The binder covered a mostly helical surface of an OsmC family protein from Myxococcia, where methionine, phenylalanine, leucine and proline side chains lay among basic residues. All structures were computed, and changes in binding reflect a prediction model's rating of each interface, not measurements.

Target sequence: MSDPKTRYHAHGVTAPGGEARITTLAATIPFDGSPTMGEEVPGPAHLLASALAACVLKNVERFSHMMPFKYSAAAVDVVLERQESPPRIVRATYTLEVDTDEPRARCQLLHRNITKFGTISNTLARACELSGTTRVRRSGGSVEELDPPASGEG

Starting 63-residue minibinder: NVKLSKKNIEDAKQMGRSIALFMGKQGDEDLVTEFVQDYFADESDEVIEELIRIAKEEFRKYK

This is the structural model for those sequences.
């Protein structure tokens, strides 16, 4: 029997012409249900990119408690690359920026933990190439790019 | 006797507690050990072992 804490639900509706929405918990997300690529609301690939972005940011917050790790803000940009035949996402790339004055060694550990423990990122890594970079913004204004995590852990 | 700073003790306790509360079934004592070893990697083996024991004790209170 599945544990309710490991199940996630979404409800979607559409109508002719492609006006569509997804409902999950209390949120409603309009999306482009048309057969062509629209420009105003997300399509499925944008929603997938959004899920990865949310996964990265949620894990920054989670590990801020678990390490501990003090930060004041985080932002992430995600790019998905699609191939047409067969249609699938072949590469996912994210760039995370964290505003923190934590020592570089702590920042490196955060980067490794995000890489290792993300549910959505681990799922995508089994389906496509996944890479991420992390930058640290200091209160003094400088920006540092972190080294890639050591391989062999994941 | 291993001398531990109060800050390191507090951090180890937070690690144990947070793993118990936030990692669900993936949160176990092996994960506590991994986190403490990684976080305190610059400390002596003796200090790390004592911080692991402290973190696991705290973990067990919340599991």
């Amino acid at each position: 029997m599945s544990d309710p804490k490991t199940r996630y639900h979404a409800h979607g509706v559409t109508a002719p012409g492609g006006e569509a929405r997804i409902t999950t918990l209390a949120a409603t997300i309009p999306f482009d249900g048309s057969p062509t690529m629209g420009e105003e609301v997300p399509g499925p690939a944008h929603l997938l990119a959004s899920a990865l972005a949310a996964c990265v940011l949620k894990n920054v917050e989670r590990f801020s408690h678990m390490m501990p790790f003090k930060y004041s803000a985080a932002a992430v940009d995600v790019v998905l690359e699609r191939q047409e035949s067969p249609p699938r996402i072949v590469r996912a790339t994210y760039t995370l920026e964290v505003d923190t004055d934590e020592p570089r060694a702590r920042c490196q550990l955060l980067h490794r933990n995000i890489t290792k423990f993300g549910t959505i990122s681990n799922t995508l890594a089994r389906a496509c190439e996944l890479s991420g970079t992390t930058r640290v913004r200091r209160s003094g204004g400088s920006v540092e790019e972190l080294d890639p995590p050591a391989s062999g852990e994941g | 006797n291993v001398k531990l700073s109060k800050k390191n003790i507090e951090d180890a306790k937070q690690m144990g507690r947070s793993i118990a509360l936030f990692m669900g079934k993936q949160g176990d004592e092996d994960l506590v050990t991994e986190f403490v070893q990684d976080y305190f990697a610059d400390e002596s083996d003796e200090v790390i072992e004592e911080l692991i024991r402290i973190a696991k004790e705290e973990f067990r209170k919340y599991k």

In the starting model, binder helix 1 ran along target R62, H65, M66 and P68. Helix 2 placed F35 against target F63, M66 and F117, and Y39 against target M67, P68, R106 and L109, while its E34 and D38 paired with target K116 and R112, respectively. Each round made substitutions in the parent, the best binder so far, and was judged against it.

Round 1 combined E34Q, F35T and D38Y in helix 2, and predicted affinity decreased sharply. The model could not place the variant reliably, so its contacts were unknown. The substitutions removed both acids that had formed salt bridges and shrank the ring lying on target F63, M66 and F117 to a small polar group. Any of these could have contributed.

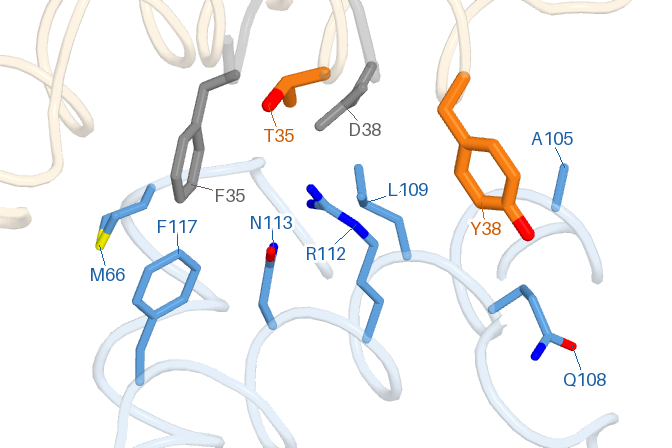
D38Y and F35T near target M66, L109, R112 and F117, with old side chains in gray, new ones in orange and target residues in blue. Each close-up shows one of several predicted models, with close polar atoms joined by dashes; the text goes by what most predictions agree on, which may be fewer bonds.

In round 2, Q14N and D38S gave a predicted loss, again with an uncertain binding position. Binder Q14, in helix 1, had hydrogen-bonded to the backbone of target H65 and touched P68, and the shorter asparagine may not have reached as far. Serine at 38 had no charge to offer target R112.

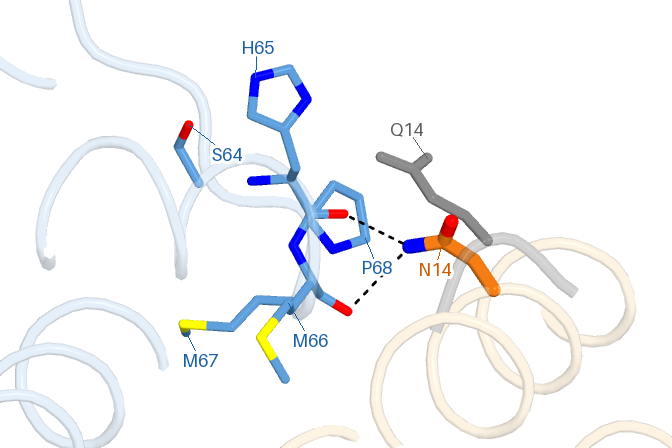
Q14N beside target H65, M66 and P68.

Round 3 introduced D11V, M15L and D38K, which were predicted to destabilize the complex greatly. No dependable arrangement emerged. In helix 1, D11 had rested on target P68, and M15 had only grazed target M66 and M67. Lysine at 38 reversed the charge facing target R112, making repulsion a plausible contributor.

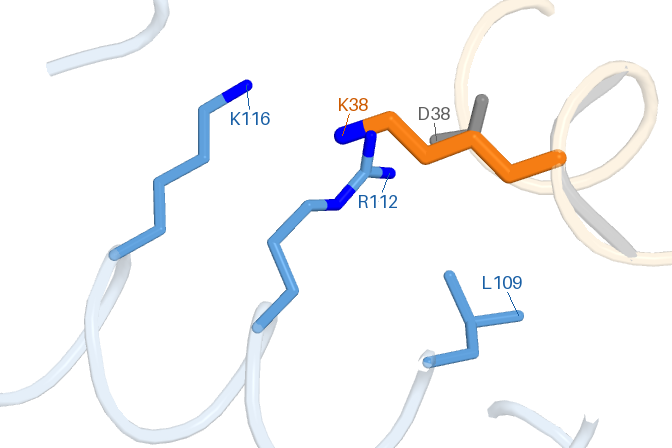
D38K overlaid on the parent's pose, near target L109, R112 and K116.

The round 4 variant, with M15E, K25E and E34D, scored far below the parent. Its placement was unresolved. Binder K25, in a loop, had made no lasting contact. Glutamate at 15 brought a charge near target M66 and M67, and aspartate at 34 shortened the side chain that had reached target K116; either might have been costly.

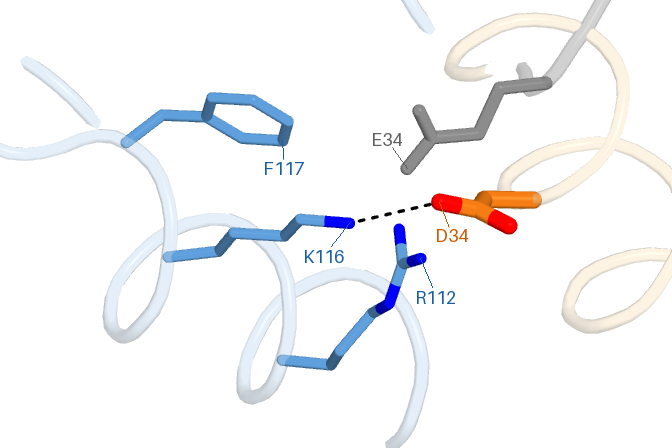
E34D with target R112, K116 and F117.

Round 5 tested T33V in helix 2 and F59Y in helix 3, and predicted affinity decreased. Neither position touched the target consistently before or after, and binder E34 even gained a salt bridge to target R112. The contacts did not explain the loss.

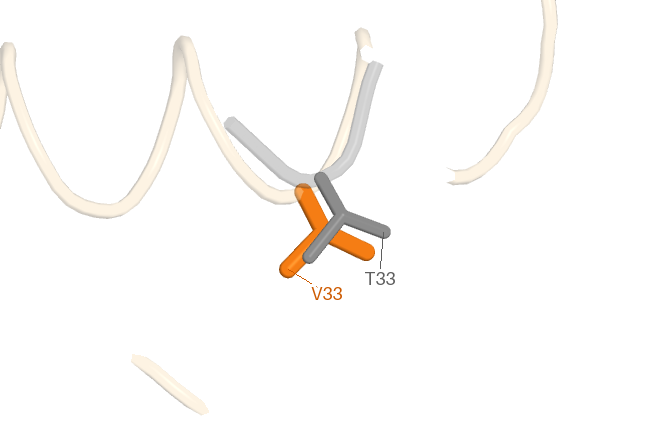
T33V, with no target residue close enough to be drawn.

Pairing M15I with E34D in round 6 produced a large predicted loss and left the binder's position in doubt. Isoleucine put a branched side chain where methionine had skimmed the target. E34D had now appeared in two poor variants, suggesting that the acid's length mattered as well as its charge, although position 15 changed both times.

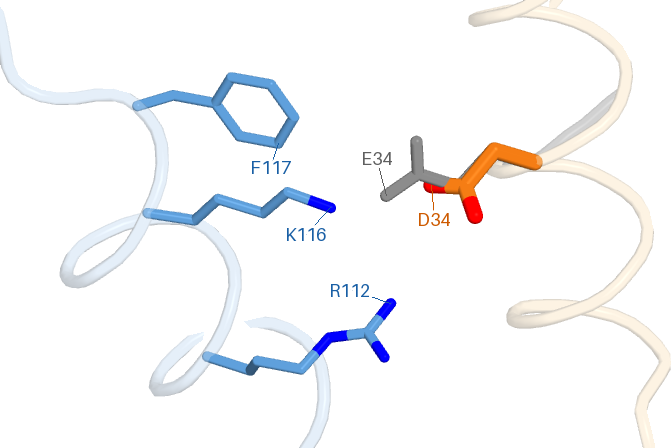
E34D superimposed on the parent's pose, near target R112, K116 and F117.

Round 7 made Q14M and M23D in helix 1, and the variant scored far below the parent. It could not be docked with any certainty. Methionine at 14 lacked the amide that had bonded to the target H65 backbone. Binder M23 had lain against target R62 and M66, and an aspartate may have been poorly suited to the nonpolar M66.

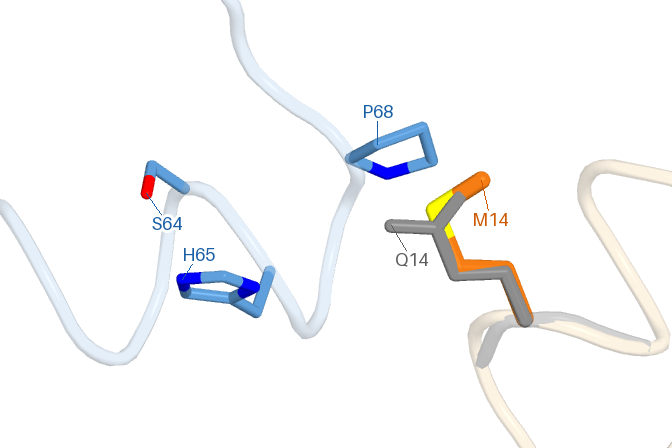
Q14M laid onto the parent's pose, beside target S64, H65 and P68.

In round 8, M15Q and Q26M produced a large predicted gain. Where M15 had made only glancing contact, Q15 lay against target M67 and hydrogen-bonded to its backbone. In the loop, Q26 had had no regular partner, whereas M26 reached target F117. Binder S18 also settled against target H65. The swap appeared to put an amide beside available backbone and a nonpolar chain beside an aromatic ring, though their separate contributions were unknown. This variant became the parent.

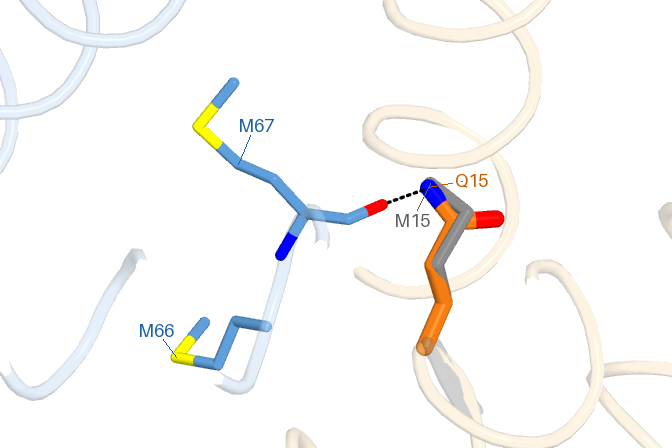
M15Q next to target M66 and M67.

With M23G, D38E and F40K in round 9, predicted affinity increased. In the parent, D38 touched target L109 but no longer paired with R112. The longer E38 did both, and binder E34 also formed a salt bridge to that arginine. Glycine at 23 gave up most of the contact with target M66, and position 40 stayed out of the interface.

Elsewhere, binder Q15 met target P68 as D11 and Q14 left it, F22 gained a backbone hydrogen bond to target R62, and L31 drew back from target F117. Better charge pairing was a plausible but unisolated cause of the gain. All three substitutions were carried forward.

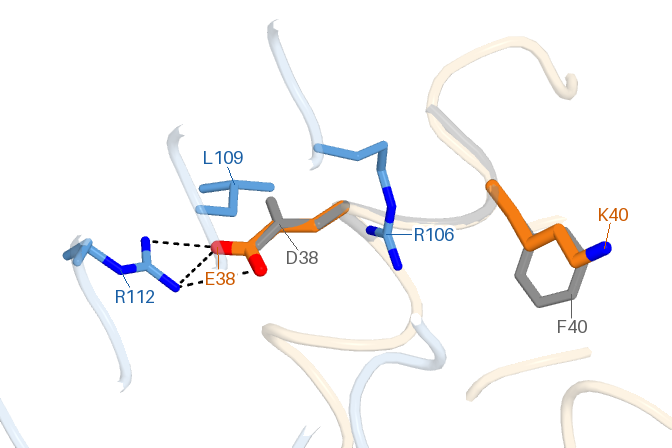
D38E and F40K near target R106, L109 and R112, with the old binder laid onto the new pose.

Round 10 brought D28S, Q37R and Y39F, which were predicted to stabilize the complex. Neither loop position 28 nor helix 2 position 37 engaged the target steadily with either side chain. F39 kept the tyrosine's contacts with target P68 and R106, so the hydroxyl appeared dispensable. Binder M26 extended its packing to target F63 and M66, while Q14 lost its hydrogen bond and Q15 its packing against target M67. The better-seated M26 may have outweighed these losses. The variant replaced the parent.

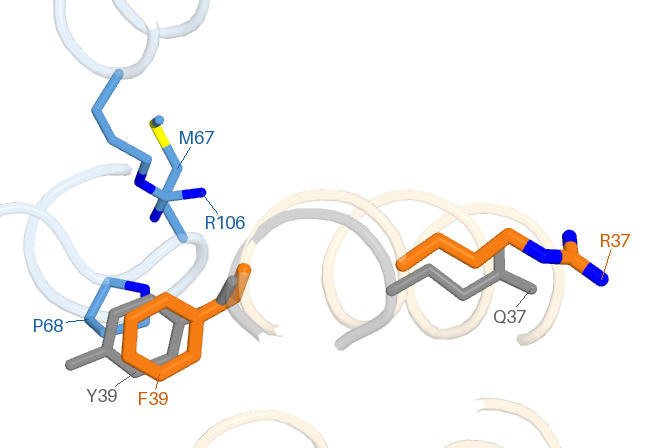
Y39F and Q37R, shown with target M67, P68 and R106.

In round 11, S18N, F35P and F39W lowered predicted affinity steeply, and no reliable complex was obtained. Binder S18 had fitted against target H65 and M66, bonding to the H65 backbone, and F35 had contacted target F63, M66, M67 and N113. Proline removed that ring and probably disturbed helix 2, while the larger residues at 18 and 39 may have crowded their sites.

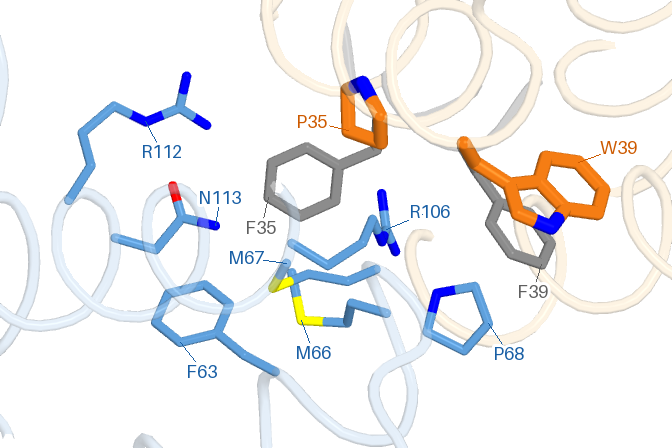
F35P and F39W overlaid on the parent's pose, with target F63, M66, M67, P68 and R106.

M26Y and E38W, in round 12, were predicted to destabilize the complex severely. The variant's position was uncertain. A rigid tyrosine may have fitted less well than flexible methionine among target F63, M66 and F117, and tryptophan at 38 could not retain the salt bridge to target R112.

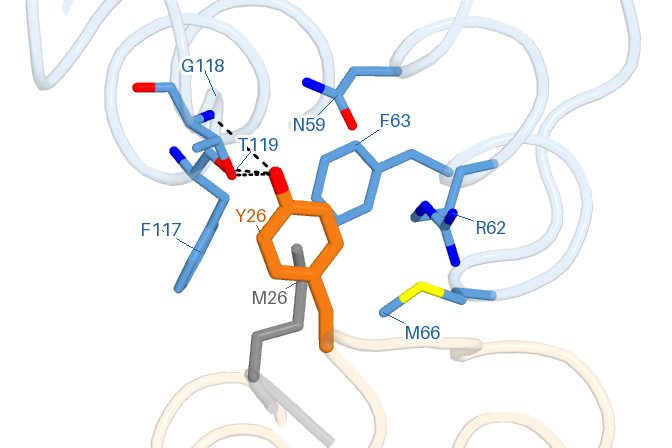
M26Y among target R62, F63, M66 and F117.

Round 13 combined L31I, E34I and F39Y in helix 2, for a large predicted loss. I31 packed against target F117, which L31 had only brushed, and Y39 kept the contacts with target P68 and R106. I34, however, lost the salt bridge to target R112 and found no other partner. Binder Q15 also slipped off target P68, and S18 off target M66. The missing charge pair was a likely factor, since tyrosine at 39 had been accommodated in earlier parents.

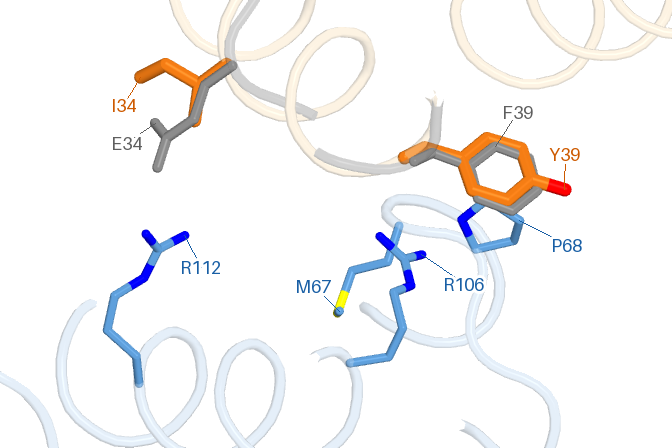
F39Y and E34I with target M67, P68, R106 and R112.

The round 14 variant carried F22M and F39L and scored far below the parent. Its contacts could not be assigned. Binder F22 had lain against target H65, and F39 against target P68 and R106. Both replacements were still hydrophobic, suggesting that at least one site needed the broad, flat face of a ring.

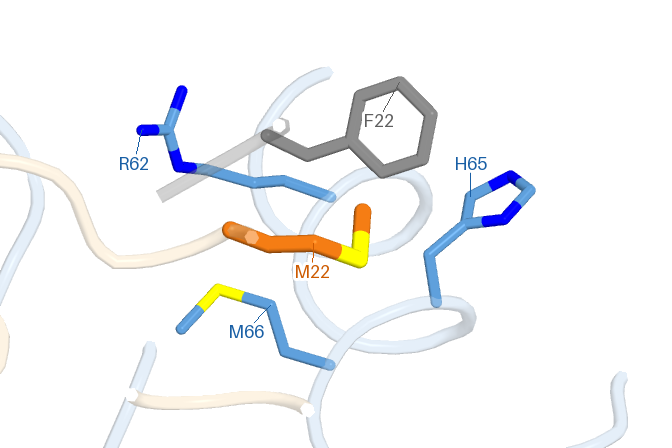
F22M beside target R62, H65 and M66.

Round 15 applied Q15G, E34K and F39Q, and predicted affinity fell markedly, with no well-defined binding mode. Glycine removed the side chain that had hydrogen-bonded to the backbone of target M66 and M67. Lysine put a positive charge opposite target R112, and glutamine replaced the ring on target P68 and R106. Each was a plausible liability.

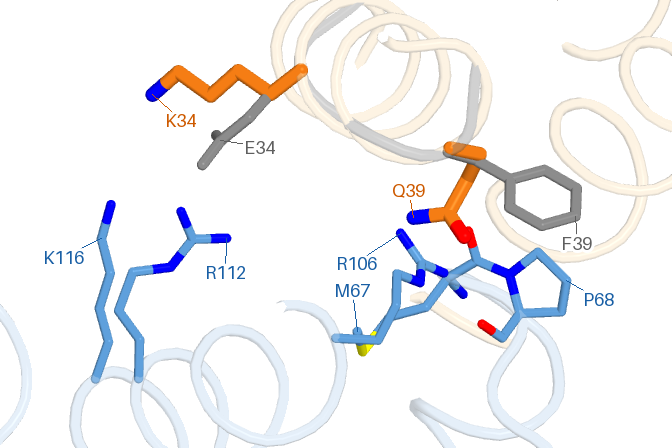
F39Q and E34K superimposed on the parent's pose, near target P68, R106, R112 and K116.

In round 16, I19M and F22Y in helix 1 gave a large predicted loss. The model again found no convincing placement. Binder I19 had packed against target M66, and F22 against target H65, with a backbone hydrogen bond to R62. The longer methionine or the added hydroxyl may have upset this fit, but the two could not be separated.

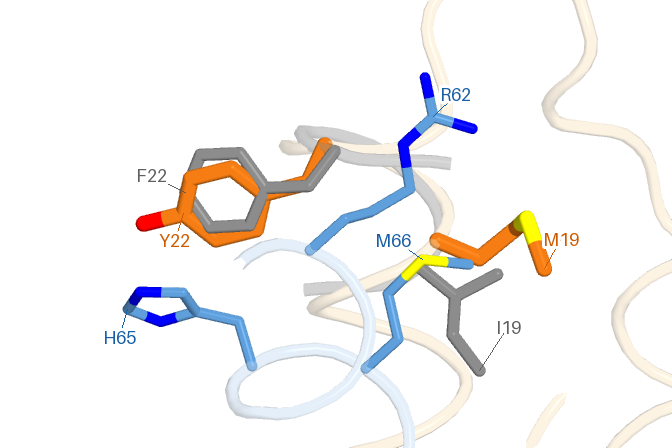
F22Y and I19M with target R62, H65 and M66.

The round 10 design was the best overall. It carried M15Q, M23G, Q26M, D28S, Q37R, D38E, Y39F and F40K, had a confidently modelled interface, and scored far above the starting binder.

Final sequence: NVKLSKKNIEDAKQQGRSIALFGGKMGSEDLVTEFVREFKADESDEVIEELIRIAKEEFRKYK

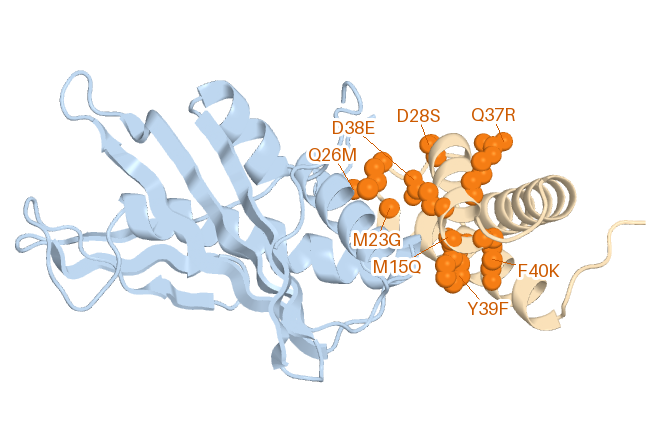
The whole final complex, with the target in pale blue, the binder in pale orange and side chains that differ from the start as orange spheres.

For this target, the predictions favored a nonpolar center, with binder I19, M26 and F35 gathered around target M66 and the latter two also covering target F63. Phenylalanines flanked it, at 22 against target H65 and at 39 against target P68 and R106. Along helix 1, the favored design used glutamine at 15 and a small serine at 18 to hydrogen-bond to the target backbone from H65 to M67. On helix 2, it presented glutamates at 34 and 38 to target R112.

The predictions disfavored variants that neutralized or reversed either acid, shortened E34, removed the rings at 22, 35 or 39, or put bulky aromatics at 26 and 38. Because every round changed several residues, these preferences remained inferences from combinations rather than effects of single substitutions.